The target is a GYD domain-containing protein from Nitrososphaerota.

Target sequence: MSSSHKLFGIFAIHSPESCPLNNAKSKEVFKEIHNKLQSNAVKYGVQEINGFYMSVLEHEWVILVKSNSAHDIEQLCIESGISSFNTVKIVPLTDYHDVLNRINQNQ

Starting antibody Fv, numbered sequentially along each chain: VH: EVKLVESGGDLVKPGGSLKLSCAASGFTFSEKFMSWVRQTPDKRLEWVATILTKSDEIYYPDSVKGRFTISRDNAKNTLYLQIDSLKSEDTAIYFCARHLNLTVMGYWGQGTSVTVSS VL: DIVMTQSPATLSVTPGDRVSLSCRASQTITNFLHWYQQKSHESPRLLIKFADELLSGIPSRFSGSGSGSDFTLSINSVEPEDVGVYYCQNDQKMSYTFGGGTKLEIK

A model of the two together, with the target as the first chain:
């Protein structure tokens, strides 16, 4: 039985002009984003939200989620408004120890 | 330390009403999903209500819809369950549960006992 | 609704035994399957989330496995303190259904 994490990184980048600090429409999305993210995560069967971080000067958000499907995460991003002003990458992530275990199983 | 303390369980007659409370501490209450789960005398566990962080995002099983009302007061760190039109099958221990992250019920209170009998 | 069926209803064991508790879903589900332990006169305690993820503070003798419709909770060396009732629970699609429980007893 595989017990590997289904961890994904959501990397969202926006322009300075669309940043919530500088843009009224993006600001309104940002004020609601936490609640929408949680509600839509439930709606789309996301298991957990493991972190939500921002690099303010780089205009980049990093959201860590556990999910069984990248398509569910895509829907999460669209419905929560993340993609309304961000370009988004959905990147599978593997824990170091899970990689180490695979290496040891291959000798 | 996460702490959940239920109260308001009582002996009531069929057709009556009861309001249960759950006092929460040790975490940011307004940021967590909350649920009520009951344990009937035969030891079966039955989910009865879930409320997300917004008070209008509420879920019930069909068996209690229309009779049970979950609510929360984030200023008082308190979860409520209003039970109307009580039936004998509502006899149970009612647990308050805090979700870990999203759906998973990770912390449970000690329960409060509701008995419905004539 | 998804019906969760646990077997056996009661399991009588000797300390040190390895035991397996079965949980079957009425249809194929994802890994939204969790295990709880309830000791006498206590509330349920979460042991395992998402089929195989052991909660912090739970002894390593507990493990979970399975997928699809068949899930197993294993205790690799039962201790007297493990007496209680074990419940599986599915929460896929915001529908929370519990199994009927397996009572673990010491002979």
């Amino acid at each position: 039985m595989s017990s590997s994490h289904k961890l994904f990184g959501i990397f969202a980048i926006h322009s300075p002009e669309s940043c919530p600090l500088n843009n009224a429409k993006s600001k309104e999305v940002f004020k609601e984003i936490h609640n929408k993210l949680q509600s839509n995560a439930v709606k789309y069967g996301v298991q957990e939200i493991n972190g939500f971080y921002m690099s303010v000067l780089e205009h980049e958000w990093v959201i860590l989620v556990k999910s069984n499907s990248a398509h569910d995460i895509e829907q999460l991003c669209i419905e929560s408004g993340i993609s309304s002003f961000n370009t988004v990458k959905i990147v599978p992530l593997t824990d170091y120890h899970d990689v180490l275990n695979r290496i040891n199983q291959n000798q | 330390e996460v702490k959940l303390v239920e109260s308001g369980g009582d002996l009531v007659k069929p057709g009556g009403s009861l309001k249960l409370s759950c006092a929460a501490s040790g975490f940011t209450f307004s940021e967590k999903f909350m649920s009520w789960v009951r344990q009937t005398p035969d030891k079966r566990l039955e989910w009865v209500a879930t409320i997300l962080t917004k008070s209008d995002e509420i879920y019930y099983p069909d068996s209690v819809k229309g009779r049970f009302t979950i609510s929360r007061d984030n200023a008082k760190n308190t979860l409520y369950l209003q039970i109307d039109s009580l039936k004998s099958e509502d006899t149970a221990i009612y647990f308050c549960a805090r979700h870990l992250n999203l759906t998973v019920m990770g912390y449970w209170g000690q329960g409060t006992s509701v008995t419905v009998s004539s | 609704d998804i019906v969760m069926t646990q077997s056996p209803a009661t399991l009588s064991v000797t300390p040190g035994d390895r035991v397996s508790l079965s949980c079957r879903a009425s249809q194929t589900i994802t890994n939204f399957l969790h295990w709880y332990q309830q000791k006498s006169h206590e509330s349920p305690r979460l042991l395992i989330k998402f089929a195989d993820e052991l909660l912090s503070g739970i002894p390593s003798r507990f493990s979970g496995s399975g997928s699809g419709s068949d899930f197993t909770l294993s205790i690799n060396s039962v201790e007297p303190e493990d007496v209680g009732v074990y419940y599986c629970q599915n929460d896929q699609k915001m529908s929370y259904t519990f199994g009927g429980g397996t009572k673990l007893e010491i002979k």

Every structure and every effect on binding described here is a computed prediction, not a measurement.

## Design 1: CDR-H3 and CDR-L1

The starting antibody is the first template. It receives glycine in place of VH Leu100, serine in place of VH Thr103 and tyrosine in place of VL Phe32. Leu100 has no lasting target contact, Thr103 rests on target Val42, and Phe32 lies against target Gly45 and Gln47.

The predicted stability of the complex is essentially unchanged, so the template stays. Tyr32 adds a hydrogen bond to the Gly45 backbone, but Ser103 only grazes Val42, and VH Leu102 loses target Val42 and Val46. Gains and losses may cancel.

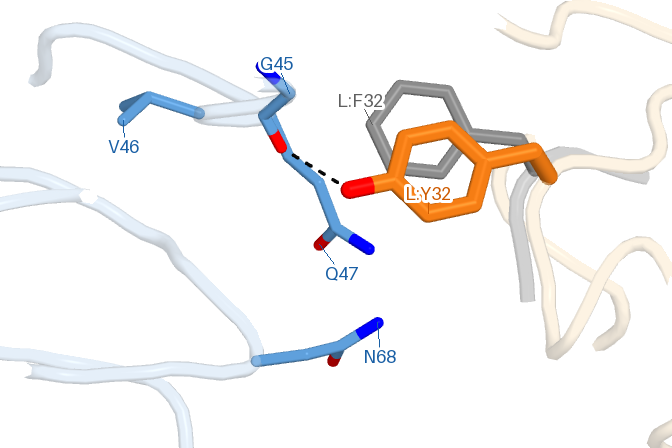
Tyrosine (orange) in place of VL Phe32 (gray), with target Gly45, Val46, Gln47 and Asn68 in blue. Dashes in these pictures mark polar contacts in a single prediction; some don't hold up in repeat predictions, and the text doesn't count them.

## Design 2: Two leucines and an asparagine

This design has glutamine in place of VH Leu52, alanine in place of VH Leu102 and serine in place of VL Asn31. Leu52 touches target Ser39, Leu102 nestles among target Gln38, Ala41, Val42, Val46, Glu48 and Ile49, and Asn31 hydrogen-bonds to target Gln47 and Asn68.

Together the changes are predicted to destabilize the complex severely, and no reliable binding geometry emerges. Alanine probably cannot fill the space Leu102 occupies between helix and strand, though its effect is not isolated.

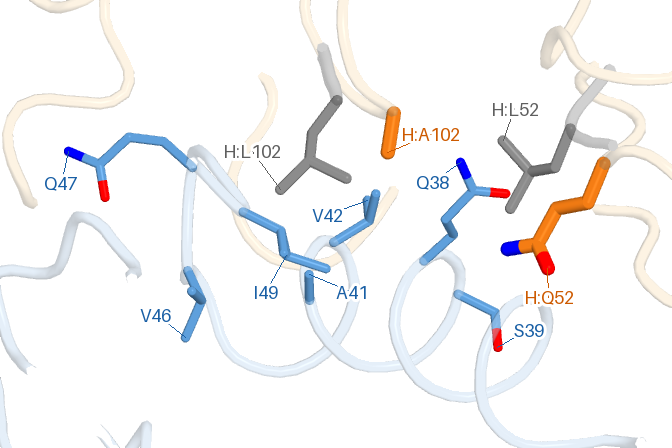
Alanine in place of VH Leu102 and glutamine in place of VH Leu52, near target Gln38, Ser39, Val42 and Ile49.

## Design 3: VL Phe50

Serine goes in place of VL Phe50, whose ring covers target Gln47 and Glu48.

The change is predicted to destabilize the complex. Serine hydrogen-bonds to Gln47, but that apparently cannot replace a broad ring lying along the strand.

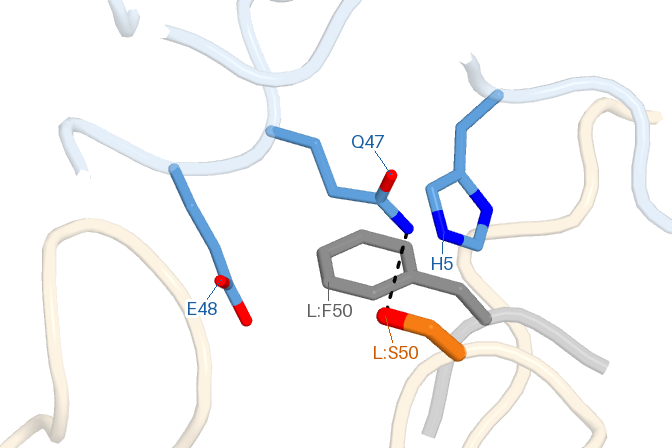
Serine in place of VL Phe50, with target His5, Gln47 and Glu48.

## Design 4: CDR-H1 and CDR-H2

VH takes tyrosine in place of both Phe33 and Leu52, and aspartate in place of Glu57. Phe33 leans on target Gln38 and Val42, while Leu52 touches target Ser39 and Glu57 hydrogen-bonds to it.

Strong destabilization is predicted, and the antibody cannot be placed with confidence. The bulkier tyrosines may crowd the target helix.

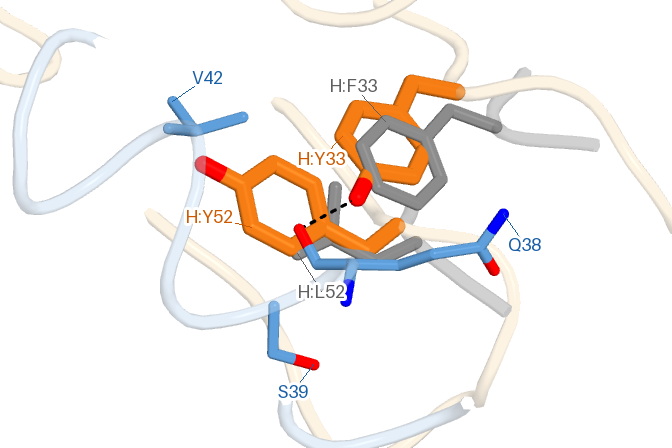
Tyrosines in place of VH Phe33 and Leu52, beside target Gln38, Ser39 and Val42.

## Design 5: Changes in three loops

Tyrosine in place of VH Leu52, next to target Ser39, now comes with proline in place of VL Asn31 and leucine in place of VL Asp52. Asn31 bonds to target Gln47 and Asn68, and Asp52 just brushes target Ser2 and Ser3.

This set is predicted to destabilize the complex greatly, leaving no dependable model of the contacts. Proline lacks asparagine's hydrogen-bonding amide and restricts the backbone, which is one possible cause.

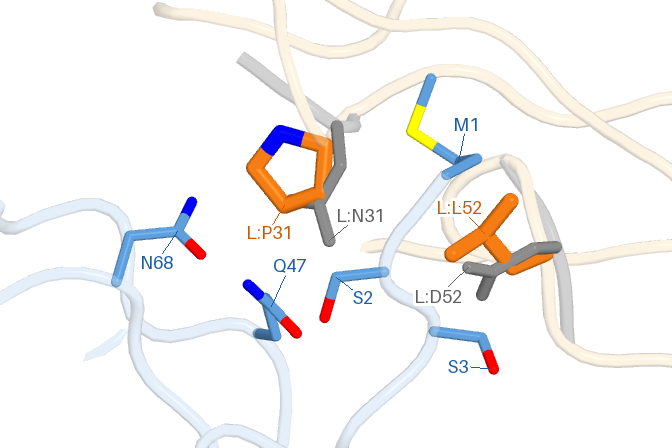
Proline in place of VL Asn31 and leucine in place of VL Asp52, overlaid on the template's pose near target Ser2, Ser3, Gln47 and Asn68.

## Design 6: Three hydrophobic side chains

The changes are isoleucine in place of VH Phe33, valine in place of VL Asn31 and phenylalanine in place of VL Asp52. The old residues meet target Gln38 and Val42, Gln47 and Asn68, and, faintly, Ser2 and Ser3, respectively.

The complex is predicted to be much less stable, and its arrangement is uncertain. Valine cannot make Asn31's hydrogen bonds, although either companion change could also be responsible.

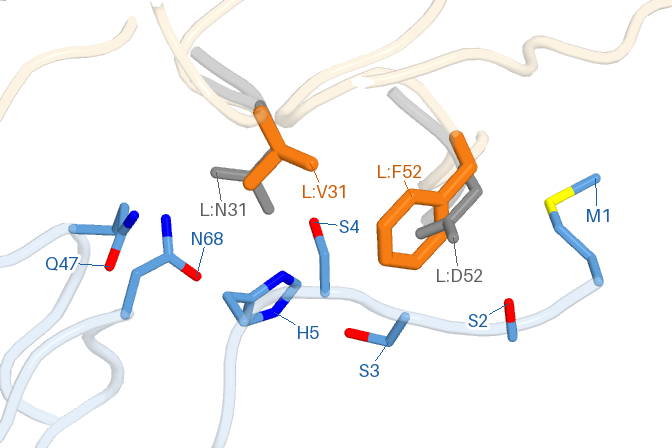
Valine in place of VL Asn31 and phenylalanine in place of VL Asp52, with target Ser2, Ser3, Gln47 and Asn68.

## Design 7: VH Thr53

Glutamine is tried in place of VH Thr53, which hydrogen-bonds to target Asn35.

It is predicted neither to stabilize nor to destabilize the complex appreciably, and is not kept. Glutamine bonds to both Asn35 and target Gln38, but the extra bond may merely replace one with water.

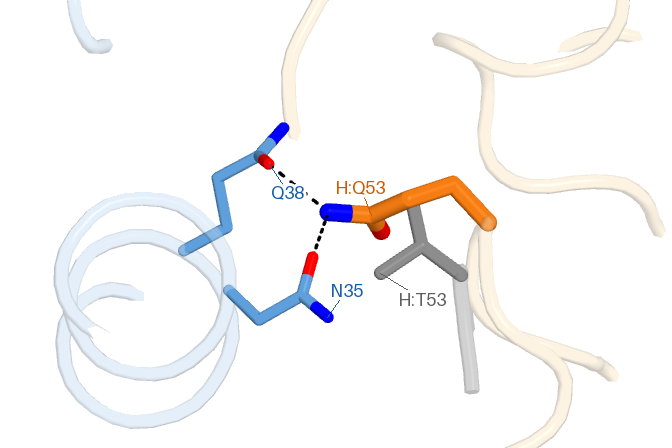
Glutamine in place of VH Thr53, with target Asn35 and Gln38.

## Design 8: A framework position

Here tyrosine stands in place of VL Lys49, which forms a salt bridge with target Glu48.

This one change is predicted to destabilize the complex sharply, and no trustworthy pose remains. A neutral ring cannot balance Glu48's charge, which may matter especially because the acidic VL Glu53 lies close by.

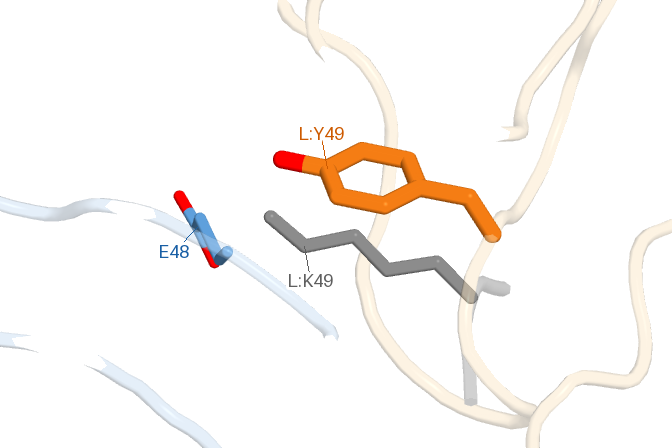
Tyrosine in place of VL Lys49, with target Glu48.

## Design 9: An acid and two rings

Aspartate in place of VH Glu57 accompanies tryptophan in place of both VL Phe32 and VL Phe50. Glu57 hydrogen-bonds to target Ser39, and the two rings together cover target Gly45, Gln47 and Glu48.

The combination is predicted to stabilize the complex and becomes the template. Both tryptophans preserve the ring contacts, and Trp50 adds a hydrogen bond to Glu48. Asp57 scarcely reaches Ser39, and CDR-H3 loses packing against target Val42 and Val46. The larger rings and new bond plausibly outweigh those losses, but no change is tested alone.

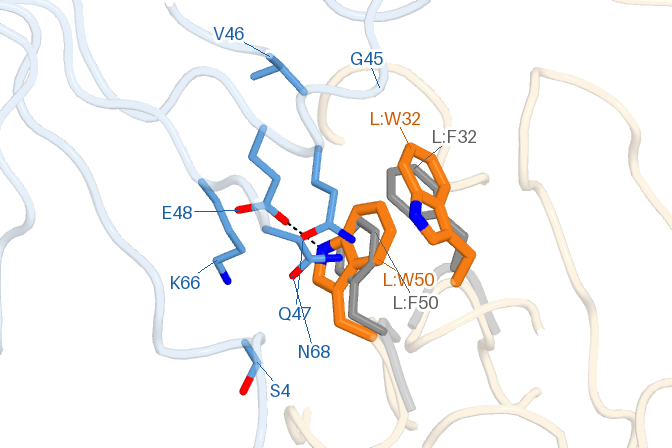
Tryptophans in place of VL Phe32 and Phe50, with target Gly45, Gln47 and Glu48.

## Design 10: CDR-H3 and CDR-L2

The new template receives glutamine in place of VH Asn101, tyrosine in place of VL Trp50 and asparagine in place of VL Asp52. Asn101 touches target Glu48 and bonds to the backbone of target Ile49. Trp50 covers target Gln47 and Glu48, and Asp52 grazes target Ser2.

The prediction is a destabilized complex. Gln101 retains the backbone bond and Asn52 makes no lasting contact, while Tyr50 bonds to the Gln47 backbone instead of Glu48. That exchange may contribute, as may the loss of VL Asn31's bond to target Asn68.

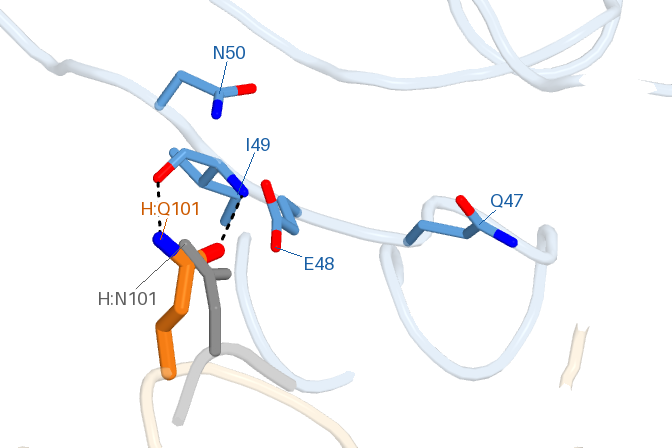
Glutamine in place of VH Asn101, along target Gln47 to Asn50.

## Design 11: CDR-H2 and CDR-H3

VH carries phenylalanine in place of Leu52, histidine in place of Tyr59 and glycine in place of Asn101. Leu52 contacts target Ser39, Tyr59 skims target Val42, and Asn101 holds target Glu48 and Ile49.

These changes are predicted to destabilize the complex markedly. Phe52 reaches both Ser39 and Val42, but neither His59 nor Gly101 keeps a steady contact. Extra packing on the helix seems unable to repay the lost backbone bond to Ile49, and glycine may also loosen the loop.

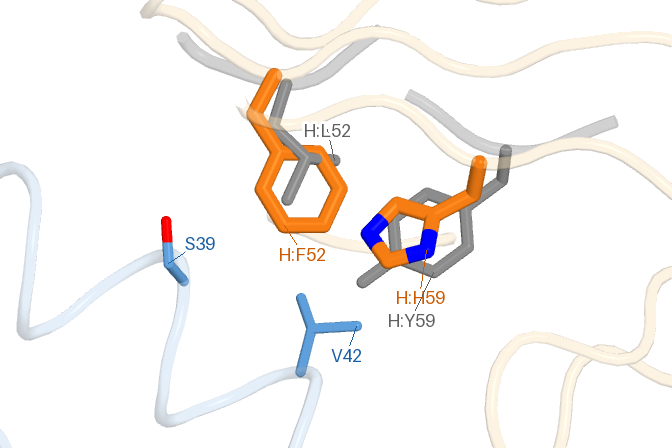
Phenylalanine in place of VH Leu52 and histidine in place of VH Tyr59, near target Ser39 and Val42.

## Design 12: VH Met105

Isoleucine goes in place of VH Met105, a CDR-H3 residue with no persistent target contact.

The change is predicted to stabilize the complex and is carried forward. Ile105 also stays off the target, although VL Asn31, Trp50 and Glu53 gain contacts with target His5. Its own contacts offer no explanation, so the effect is probably indirect, perhaps through loop shape or the pairing of VH with VL.

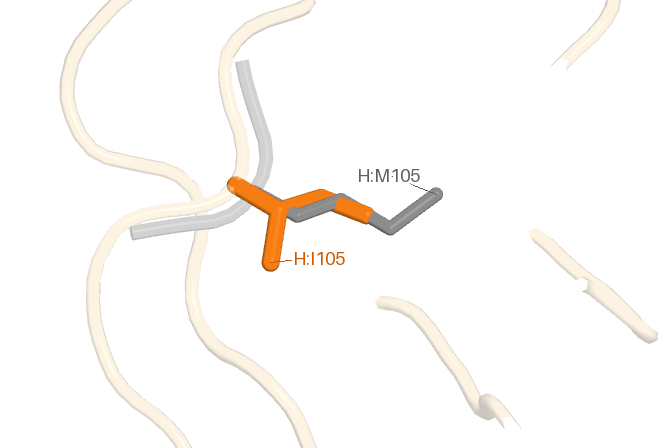
Isoleucine in place of VH Met105, with no target residue near enough to show.

## Design 13: VL Trp50

This design puts leucine in place of VL Trp50, which lies against target His5, Gln47 and Glu48 and hydrogen-bonds to the last.

Leucine is predicted to destabilize the complex. It still touches Gln47 and Glu48 but loses His5 and the hydrogen bond. As with serine earlier, the result suggests that this site prefers a broad aromatic face.

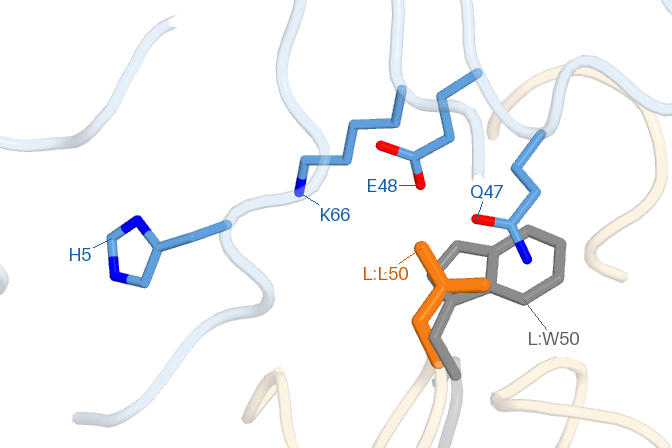
Leucine in place of VL Trp50, with target His5, Gln47, Glu48 and Lys66.

## Design 14: VL Asp52

Glutamate appears in place of VL Asp52, which lightly contacts target Ser2 and Ser3.

Predicted stability hardly moves, and the template keeps aspartate. The longer side chain touches target Met1 and bonds to target Ser4, while VL Asn31 and Trp50 lose target His5. Contacts with this probably flexible terminus may be worth little.

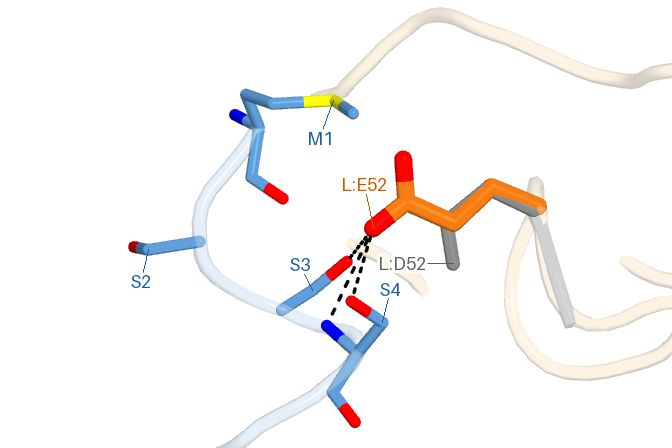
Glutamate in place of VL Asp52, beside target Met1 to Ser4.

## Design 15: Three neighbors in CDR-H2

VH receives methionine in place of Thr53 and asparagine in place of both Lys54 and Ser55. Thr53 bonds to target Asn35, Lys54 rests against it, and Ser55 has no regular partner on the target.

The trio is predicted to stabilize the complex, and all three join the template. Met53 stretches across target His34, Asn35 and Gln38, while neither asparagine makes a steady contact. Wider packing on the helix is a likely reason, though the asparagines could help by shaping the loop.

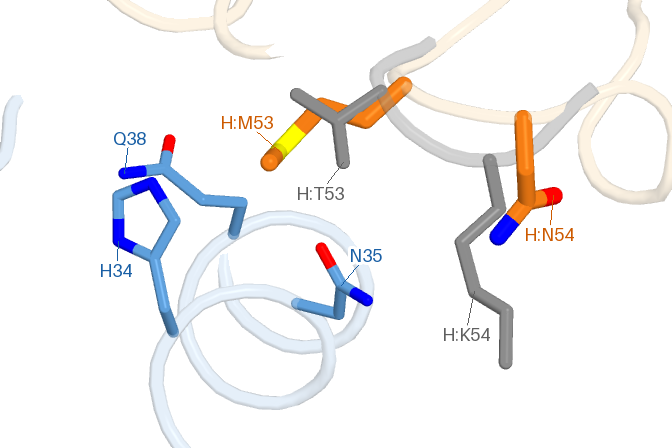
Methionine in place of VH Thr53 and asparagine in place of VH Lys54, with target His34, Asn35 and Gln38.

## Design 16: VH Leu102

Glutamate is put in place of VH Leu102, now surrounded by target Gln38, Ala41, Gln47, Glu48 and Ile49.

A large destabilization of the complex is predicted, with no convincing bound arrangement. Burying a negative charge here, next to Glu48, is probably costly.

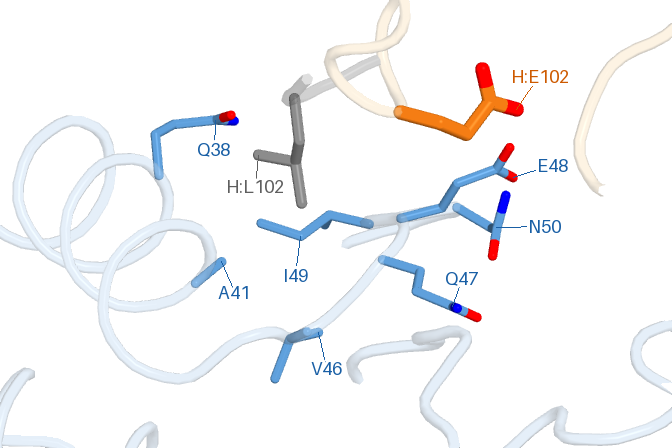
Glutamate in place of VH Leu102, overlaid on the template's pose among target Gln38, Ala41, Glu48 and Ile49.

## Design 17: A serine and two arginines

Serine in place of VH Met53 comes with arginine in place of both VL Asn31 and VL Trp50. Met53 spans target His34, Asn35 and Gln38, Asn31 bonds to target Ser3, Gln47 and Asn68, and Trp50 covers target Gln47 and Glu48.

The changes are predicted to destabilize the complex heavily. Arg50 stays on the strand and forms a salt bridge with Glu48, but Ser53 touches only Asn35 and Arg31 makes none of the old hydrogen bonds. One new charge pair apparently cannot offset these losses.

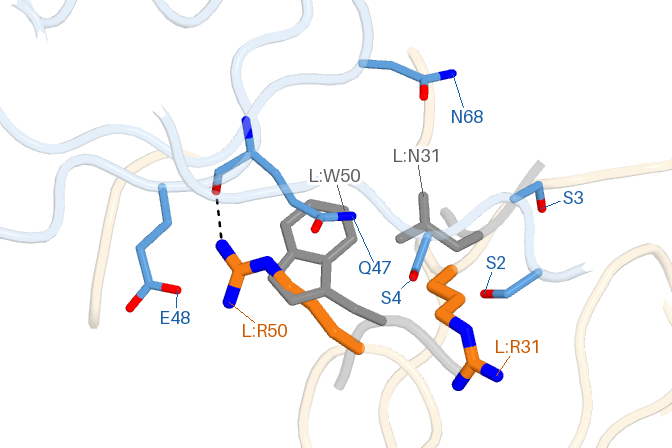
Arginines in place of VL Trp50 and Asn31, with target Ser3, Gln47, Glu48 and Asn68.

## What the predictions favor

Design 15 is the best overall, with a complex predicted to be far more stable than the starting one. It carries VH Met53, Asn54, Asn55, Asp57 and Ile105, and VL Trp32 and Trp50.

Its sequence: VH: EVKLVESGGDLVKPGGSLKLSCAASGFTFSEKFMSWVRQTPDKRLEWVATILMNNDDIYYPDSVKGRFTISRDNAKNTLYLQIDSLKSEDTAIYFCARHLNLTVIGYWGQGTSVTVSS VL: DIVMTQSPATLSVTPGDRVSLSCRASQTITNWLHWYQQKSHESPRLLIKWADELLSGIPSRFSGSGSGSDFTLSINSVEPEDVGVYYCQNDQKMSYTFGGGTKLEIK

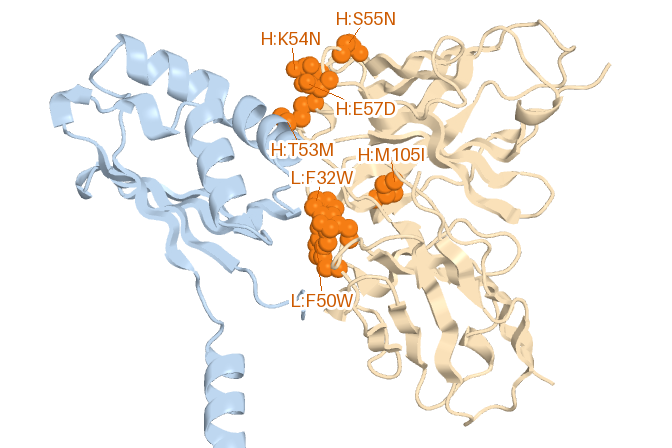
The final complex, with the target pale blue, the antibody pale orange and the changed side chains as orange spheres.

Along the target strand from Gln47 to Ile49, the predictions favor large aromatic rings at VL 32 and 50, a positive charge at VL 49 facing target Glu48, and hydrogen-bonding asparagines at VL 31 and VH 101. Between strand and helix, they favor a hydrophobic leucine at VH 102. On the helix, they favor nonpolar packing from VH Phe33, Leu52 and Met53, and away from the interface, isoleucine at VH 105. Single changes support the preferences at VL 49 and 50 and VH 102 and 105; the rest are inferred from combinations.

The predictions argue against a negative charge at VH 102, removing the VL Lys49 salt bridge or giving up the ring at VL 50. An added hydrogen bond or salt bridge is not expected to be enough when it costs established packing.